# Editing a nanobody against an Aeromonas ANR family regulator

A bulky tryptophan, surrounded by charged side chains, marked the helical binding site on an ANR family transcriptional regulator from Aeromonas enteropelogenes. A 118-residue nanobody was edited against this site. All structures were modelled, and all effects on binding were computed from those models rather than measured.

Target sequence: MNFSKKVNPNGYRALSDRAVKLERNGEYSAASDMWQRAQLVAKDIRNREWARARKVWCRNKANKVLAADMQAQSQAAPRGCK

Starting nanobody: QVQLVESGGGLVQAGGSLRLSCAASGSTSNLFFMGWYRQAPGKERELVAAIGSDGDNAYYADSVKGRFTISRDNAKNTVYLQMNSLKPEDTAVYYCAANDGTGGADYWGQGTQVTVSS

In silico complex, binder last:
């Protein structure tokens, strides 16, 4: 068993791959948080800027999804499911 | 693999407009996030605008908000950058970027020069 050669689970590649998986699952708020973490560890300026843009994109998407869900609940159940 | 080809760059007077295009070809079904970077001589590369697959959620750098508009035609796998009210400080090489399901900007175009004269 060799513990010194494991892939860094908190490196840019690991974090950005997890963020993409969260995006694919529609978990945009969690994806945005993961992109923030990836941005903070990115050594390459291109990756850092990419992660920042993806973070913002995911946050905006999460807000749009939340707004759509609240509208659907209001139309489907006006009898006070709050 | 995906190839990105930019077009539409050129020389324009301040106050003018240009429209950049970036056509994606190859295995494009997984392309999710596309965007435009720019780099002026002696300056850091900056992300200018980016757009996801839904086409209505866009990111803009503060320096270009209200002047630039990114849009995407998924049927043509093409992203556009409409640049209005151009300023000399917009002069740069503009690069198209995209990813296909990995965490990085995996695909880059060759760049197209935009020059804005005063």
């Amino acid at each position: 068993m060799n513990f010194s050669k494991k892939v860094n689970p908190n490196g840019y590649r690991a974090l950005s791959d997890r963020a993409v998986k969260l995006e694919r699952n529609g978990e945009y708020s969690a994806a945005s948080d993961m992109w923030q973490r990836a941005q903070l560890v990115a050594k390459d300026i291109r990756n850092r800027e990419w992660a920042r843009a993806r973070k913002v994109w995911c946050r905006n998407k999460a807000n749009k999804v939340l707004a759509a869900d609240m509208q659907a609940q209001s139309q489907a159940a006006p009898r006070g499911c709050k | 693999q995906v190839q990105l080809v930019e077009s539409g760059g050129g020389l324009v007077q301040a106050g003018g407009s240009l429209r950049l295009s970036c056509a994606a070809s190859g295995s494009t079904s997984n392309l999710f996030f596309m965007g435009w970077y720019r780099q002026a001589p002696g300056k850091e590369r900056e992300l200018v605008a980016a757009i996801g697959s839904d086409g209505d959620n866009a990111y803009y750098a503060d320096s270009v908000k209200g002047r630039f508009t990114i849009s995407r035609d998924n049927a043509k796998n093409t992203v556009y950058l409409q640049m209005n009210s151009l300023k000399p400080e917009d002069t740069a090489v503009y690069y198209c970027a995209a990813n296909d399901g990995t965490g990085g900007a995996d695909y880059w175009g060759q760049g197209t020069q935009v020059t804005v004269s005063s």

Residues are numbered sequentially along each chain, not by an antibody scheme. The tryptophan, target W50, initially lay against binder F33 in CDR1, Y37 in the framework, and A97, N99 and A105 in CDR3. CDR2 reached target R52, A53, V56 and W57. Each design was made from, and compared with, the best design so far.

## Design 1: N57G/N99D

In CDR2, binder N57 packed against target W57 and hydrogen-bonded with it, while N99 rested on target W50. Predicted affinity increased with N57G/N99D, and both edits were kept.

D99 still lay on W50 and added a salt bridge to target R54. G57 made only glancing contact, but neighboring binder D56 gained a backbone hydrogen bond to W57. Binder G103 lost its bond to target D17. Charge pairing was a plausible source of the gain, although neither edit was tested alone.

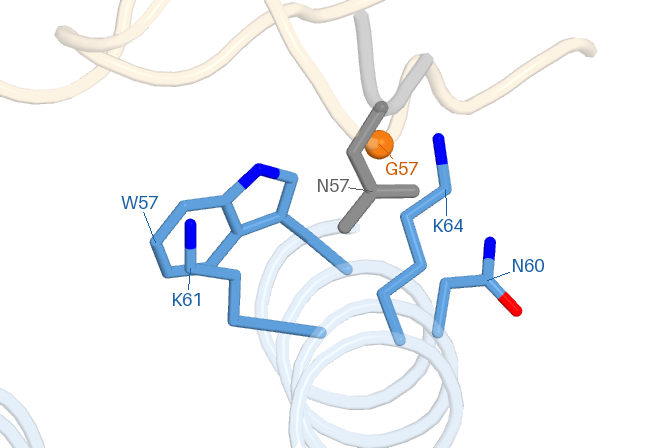
N57G is shown near target W57, N60, K61 and K64, with the old residue gray, the new one orange and the target blue. Dashes in these pictures mark polar contacts in a single prediction; the discussion ignores those that don't recur across predictions.

## Design 2: F33V/G52Y/Y59P

Binder F33 covered target W50, A53, R54 and W57. In CDR2, G52 grazed W57, and Y59 hydrogen-bonded to target R52 while packing against A53 and V56. The triple edit was computed to be unfavorable and was dropped.

V33 reached only W50 and R54, and P59 scarcely met A53. Y52 bonded to R54 and packed against R54 and W57, while binder D56 traded its hydrogen bond to W57 for packing. The added tyrosine apparently could not make up for the coverage lost elsewhere.

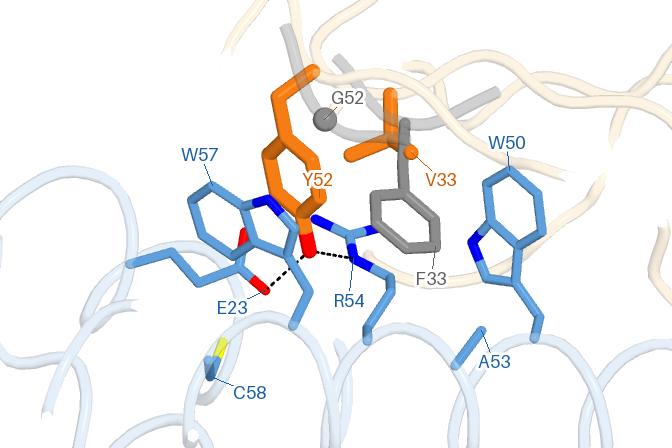
F33V and G52Y are shown with target residues including W50, A53, R54 and W57.

## Design 3: F32Q/D99Y

Binder F32, in CDR1, brushed target R54, the salt-bridge partner of D99. Predicted binding was far weaker with F32Q/D99Y, so the pair was discarded.

No reliable binding pose emerged. Tyrosine would remove the charge pair and put a large ring beside target W50, which suggested a cause, but F32Q may also have contributed.

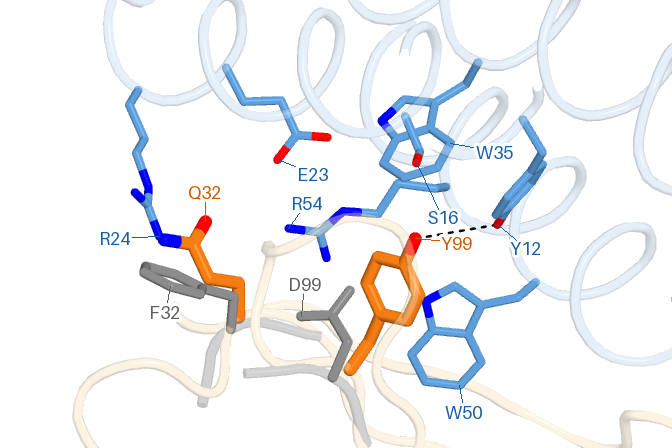
D99Y and F32Q are shown with target residues including E23, R24, W35, W50 and R54.

## Design 4: G35V/D54L/G103A

Binder G35, in CDR1, lightly touched target W50, and D54, in CDR2, formed a salt bridge with target K61. The backbone of G103, in CDR3, bonded to target Y12. These edits left predicted affinity about the same and were not retained.

V35 packed against W50 and A53, L54 had no stable partner, and A103 only skimmed target R13 and D17. Binder Y37 lost its bond to the target R46 backbone and its packing on W50, and binder L47 lost packing on target E49. Gains and losses may have cancelled.

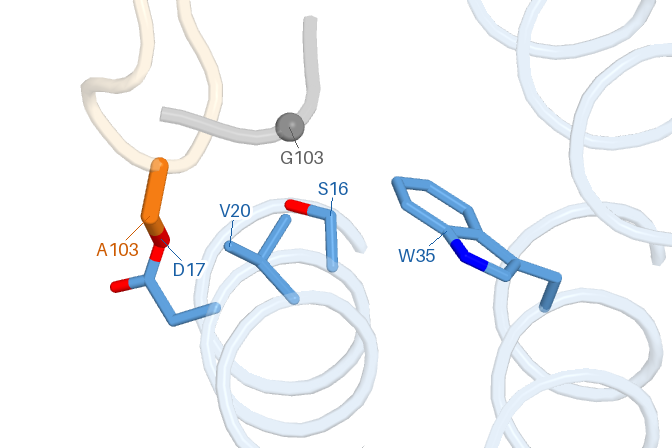
G103A is shown near target S16, D17, V20 and W35.

## Design 5: Y59I

Binder Y59 offered a hydrogen bond to target R52 and a ring against A53 and V56. Replacing it with isoleucine was expected to enhance affinity, and this became the best design so far.

I59 gave up the hydrogen bond but extended the packing to target W57. A branched hydrocarbon seemed to suit this nonpolar patch better than tyrosine, whose exposed hydrogen bond may have been worth little in competition with water.

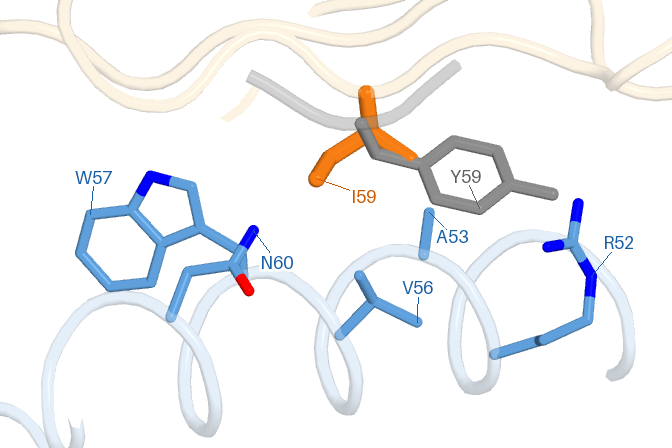
Y59I is shown beside target R52, A53, V56, W57 and N60.

## Design 6: A105I

The methyl group of binder A105, in CDR3, lay against target W50. A105I brought a predicted gain and was carried forward.

Isoleucine reached both W50 and target R46, whose side chain has a hydrocarbon stem that can support packing. This larger nonpolar contact probably outweighed losses in the framework, where Y37 no longer packed on target E49 or bonded to the W50 backbone, and L47 left target A53.

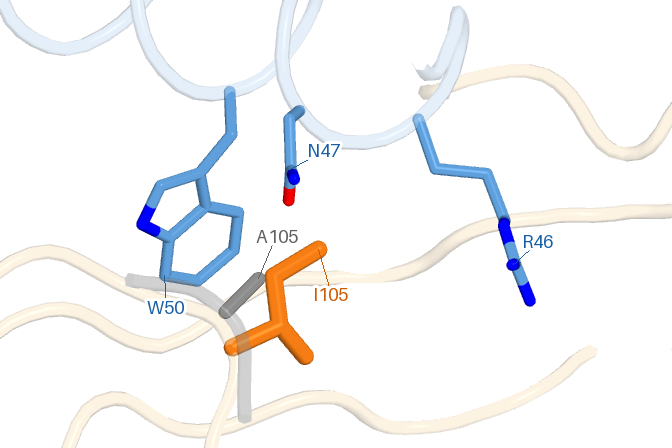
A105I is shown with target R46, N47 and W50.

## Design 7: T102S

Binder T102, in CDR3, was in faint contact with target S16, D17 and V20. Predicted binding was essentially unchanged by T102S, and threonine stayed.

Serine remained only loosely associated with D17 and V20. With this part of the loop so lightly engaged, removing a methyl group presumably mattered little.

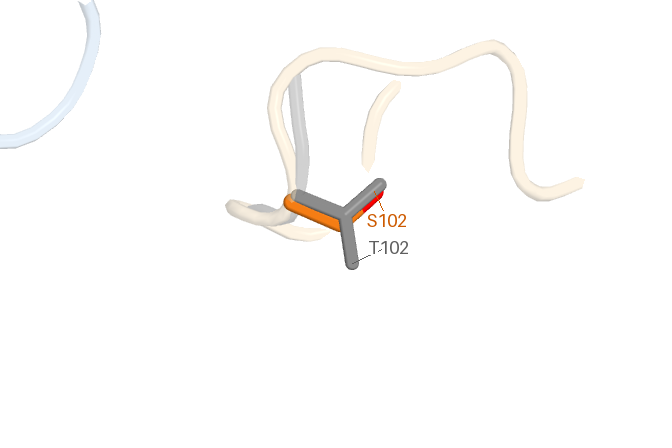
T102S is shown with no target residue near enough to be drawn.

## Design 8: G101F/T102S/D106G

Within CDR3, G101 just reached target V20, T102 lay loosely by S16, D17 and V20, and D106 had no consistent target contact. The combination was computed to be favorable, and all three edits entered the best design so far.

The loop now made backbone hydrogen bonds from F101 to target R24, from S102 to S16 and D17, and from G103 to R54. G106 remained out of contact, and binder A97 lost its packing on W50. Because the new bonds used the binder's main chain, a better-seated loop was a likelier explanation than packing by the phenylalanine ring. No single edit could be credited.

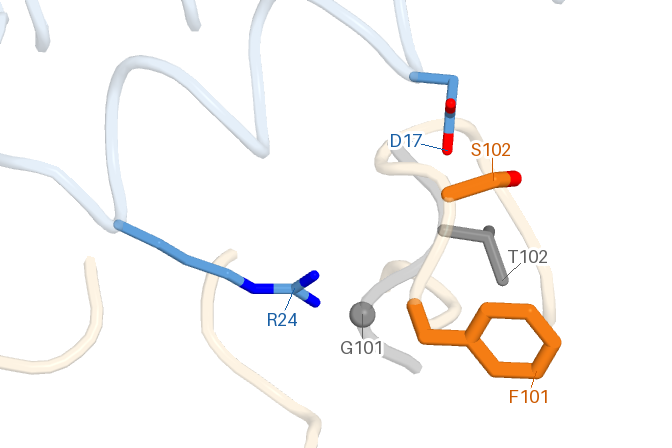
T102S and G101F are shown with target D17 and R24.

## Design 9: F33L

The ring of binder F33 spanned target W50, A53, R54 and W57. Predicted affinity decreased sharply with leucine, and the edit was rejected.

The model could no longer place the nanobody with confidence. Hydrophobicity alone appeared insufficient here, perhaps because a broad, flat ring fitted among the tryptophans and arginine in a way that a branched chain could not.

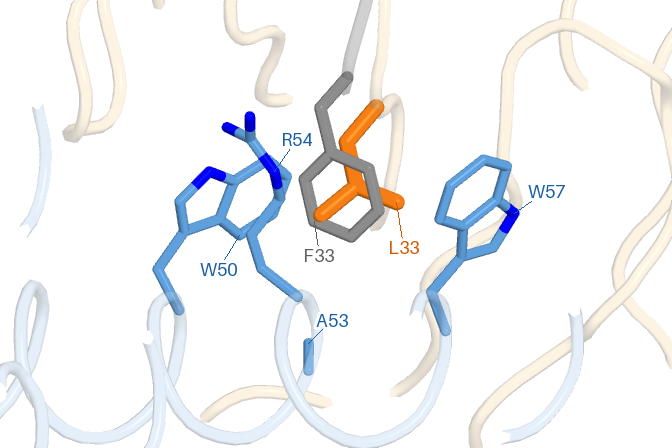
F33L is shown with target W50, A53, R54 and W57.

## Design 10: S53L

Binder S53, in CDR2, made no lasting contact with the target. S53L was computed to be roughly neutral and was not adopted.

Leucine found no partner either, although binder D99 lost its packing on target W50. A larger nonpolar group probably offered little where there was no surface to cover.

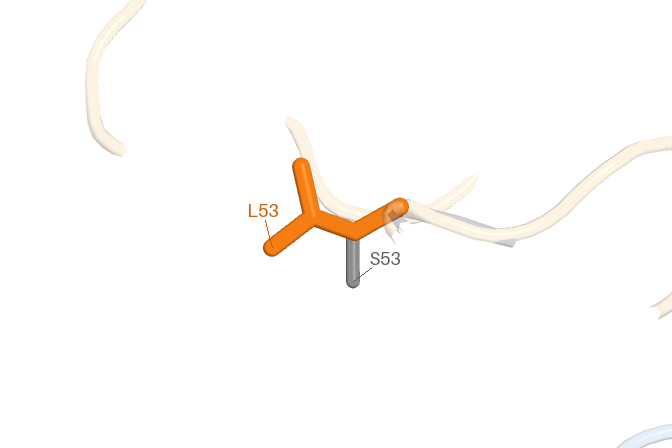
S53L is shown without target residues, as none lies close enough.

## Design 11: G52M/I59Q/D99Y

Binder G52 sat at the edge of target W57, I59 covered A53, V56 and W57, and D99 lay on W50 and paired with R54. Changing all three produced a large predicted loss, and none was kept.

No dependable pose was found. Crowding by methionine, a polar glutamine on the nonpolar patch, or the missing salt bridge could each have been responsible. As in design 3, the effect of D99Y was not isolated.

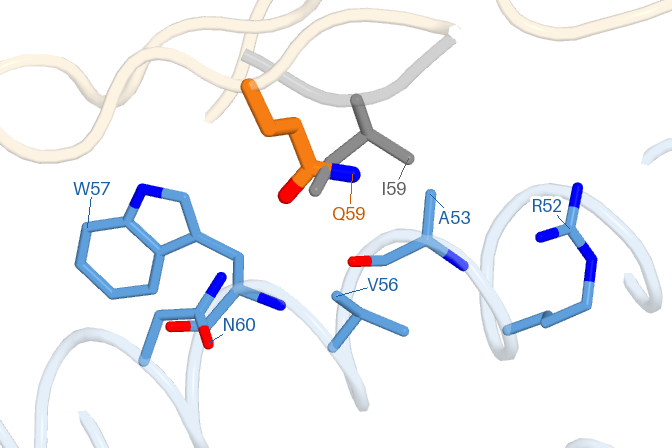
I59Q is shown beside target R52, A53, V56, W57 and N60.

## Design 12: S102T

Binder S102 bonded through its backbone to target S16 and D17. Restoring threonine was expected to reduce affinity, so serine remained.

T102 preserved those bonds and added one to target R13, and binder A97 regained W50. However, F101 lost its bond to target R24, and framework E44 lost its packing on target I45. Since the reverse swap was neutral in design 7, the methyl group may have mattered only once the loop was closely engaged.

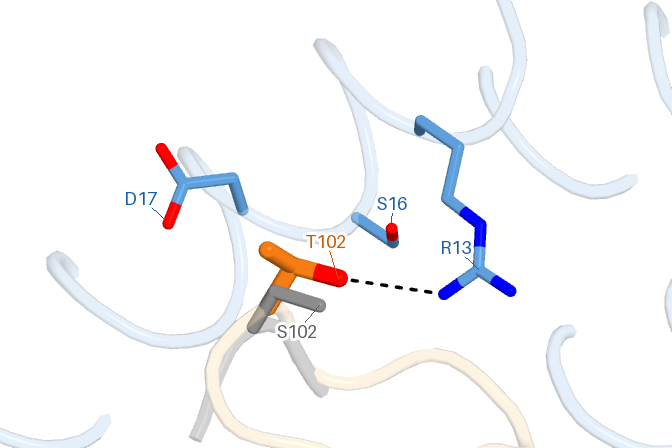
S102T is shown with target R13, S16 and D17.

## Design 13: I59V

Binder I59 packed against target A53, V56 and W57. Shortening it to valine made little difference to predicted affinity, and isoleucine was retained.

Valine reached the same residues, suggesting that either branched nonpolar side chain could serve this patch.

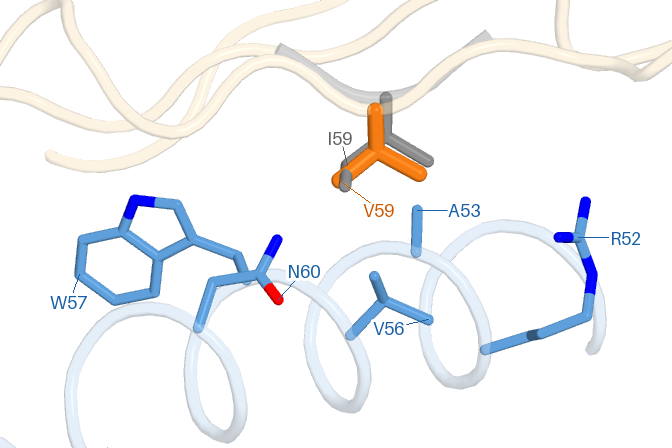
I59V is shown beside target R52, A53, V56, W57 and N60.

## Design 14: F33L/G52T

Binder F33 lay across target W50, A53, R54 and W57, with G52 marginally touching W57. With F33L/G52T, predicted binding was much weaker, and the pair was set aside.

The pose was uncertain. F33L alone had done the same, so threonine provided no evident rescue, and its own effect remained unknown.

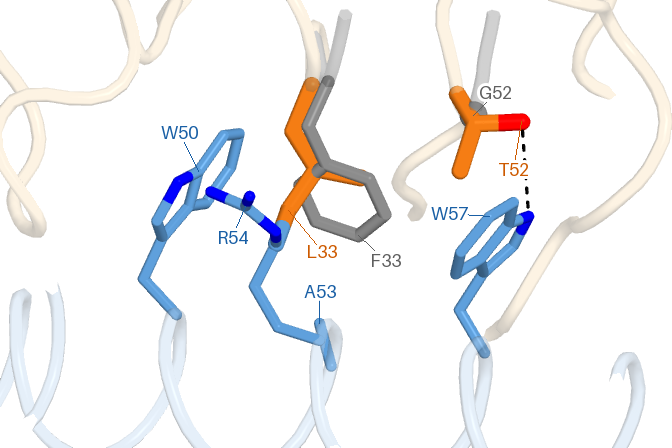
F33L and G52T are shown with target W50, A53, R54 and W57.

## Design 15: G35E/G52L/G103D

Binder G35 and G52 grazed target W50 and W57, respectively, while the G103 backbone bonded to W50 and R54. Replacing these glycines was computed to be highly unfavorable, and the best design so far stood.

No convincing complex was obtained. Glutamate might have buried a charge beside W50, leucine might have crowded W57, or aspartate might have distorted CDR3. Design 4 had tolerated valine at 35 and alanine at 103, so glycine was not always required there.

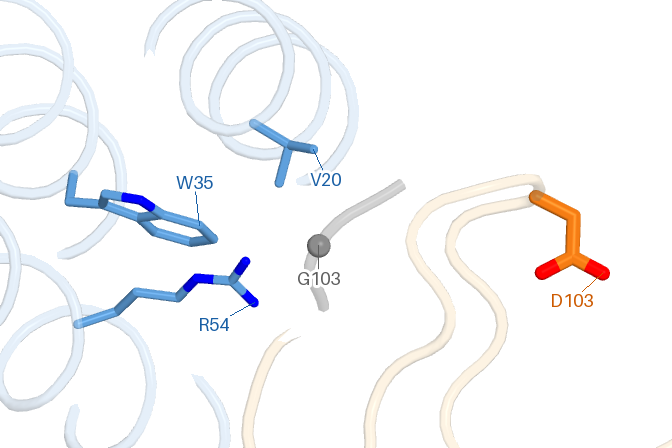
G103D is shown near target V20, W35 and R54, with the variant laid onto the earlier design's pose.

## Design 16: F33N

F33N put a small polar amide in place of the binder ring that packed on target W50, A53, R54 and W57. The predicted loss was large, and phenylalanine was kept.

The nanobody had no well-defined pose. Together with F33L, this suggested that the size and aromatic shape of the side chain mattered.

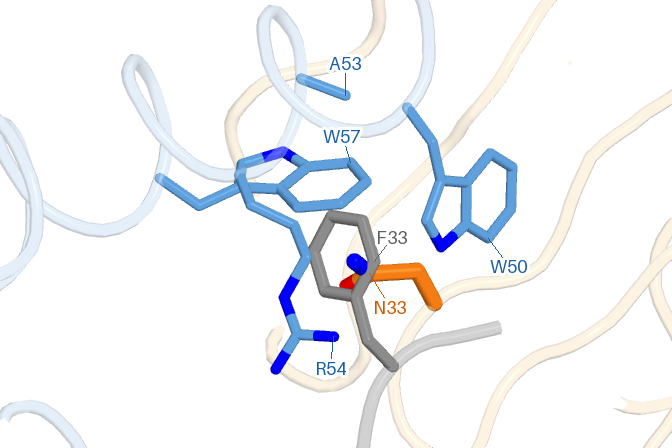
F33N is shown with target W50, A53, R54 and W57.

## What the predictions favored

Design 8 was the best overall, carrying N57G/Y59I/N99D/G101F/T102S/A105I/D106G. Its modelled interface was confident, and its predicted binding was far stronger than that of the starting nanobody.

Final nanobody: QVQLVESGGGLVQAGGSLRLSCAASGSTSNLFFMGWYRQAPGKERELVAAIGSDGDGAIYADSVKGRFTISRDNAKNTVYLQMNSLKPEDTAVYYCAADDFSGGIGYWGQGTQVTVSS

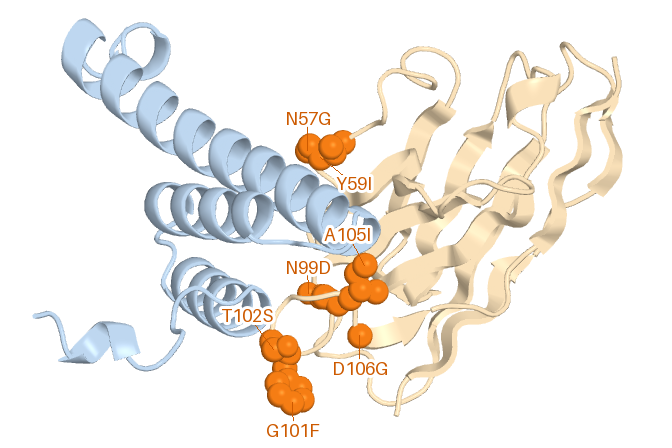
The final complex is shown with the target pale blue, the binder pale orange and the side chains that differ from the start as orange spheres.

The predictions favored nonpolar coverage of the target helix bearing W50 and W57. This meant phenylalanine at binder position 33, isoleucine or valine at 59, and isoleucine at 105, with framework Y37 and W108 also packing on target R46. Around that core, binder D99, D54 and D56 paired with target R54, K61 and K64, respectively, although their separate contributions were not established. Binder residues 101 to 103 supplied backbone hydrogen bonds, with serine preferred to threonine at 102 in the engaged loop.

The clearest change to avoid was replacing binder F33 with a smaller, nonaromatic residue. Designs that enlarged G52, put tyrosine at 99, put proline or glutamine at 59, or placed acids at 35 and 103 also had weaker predicted binding, but these edits were only tested in combinations.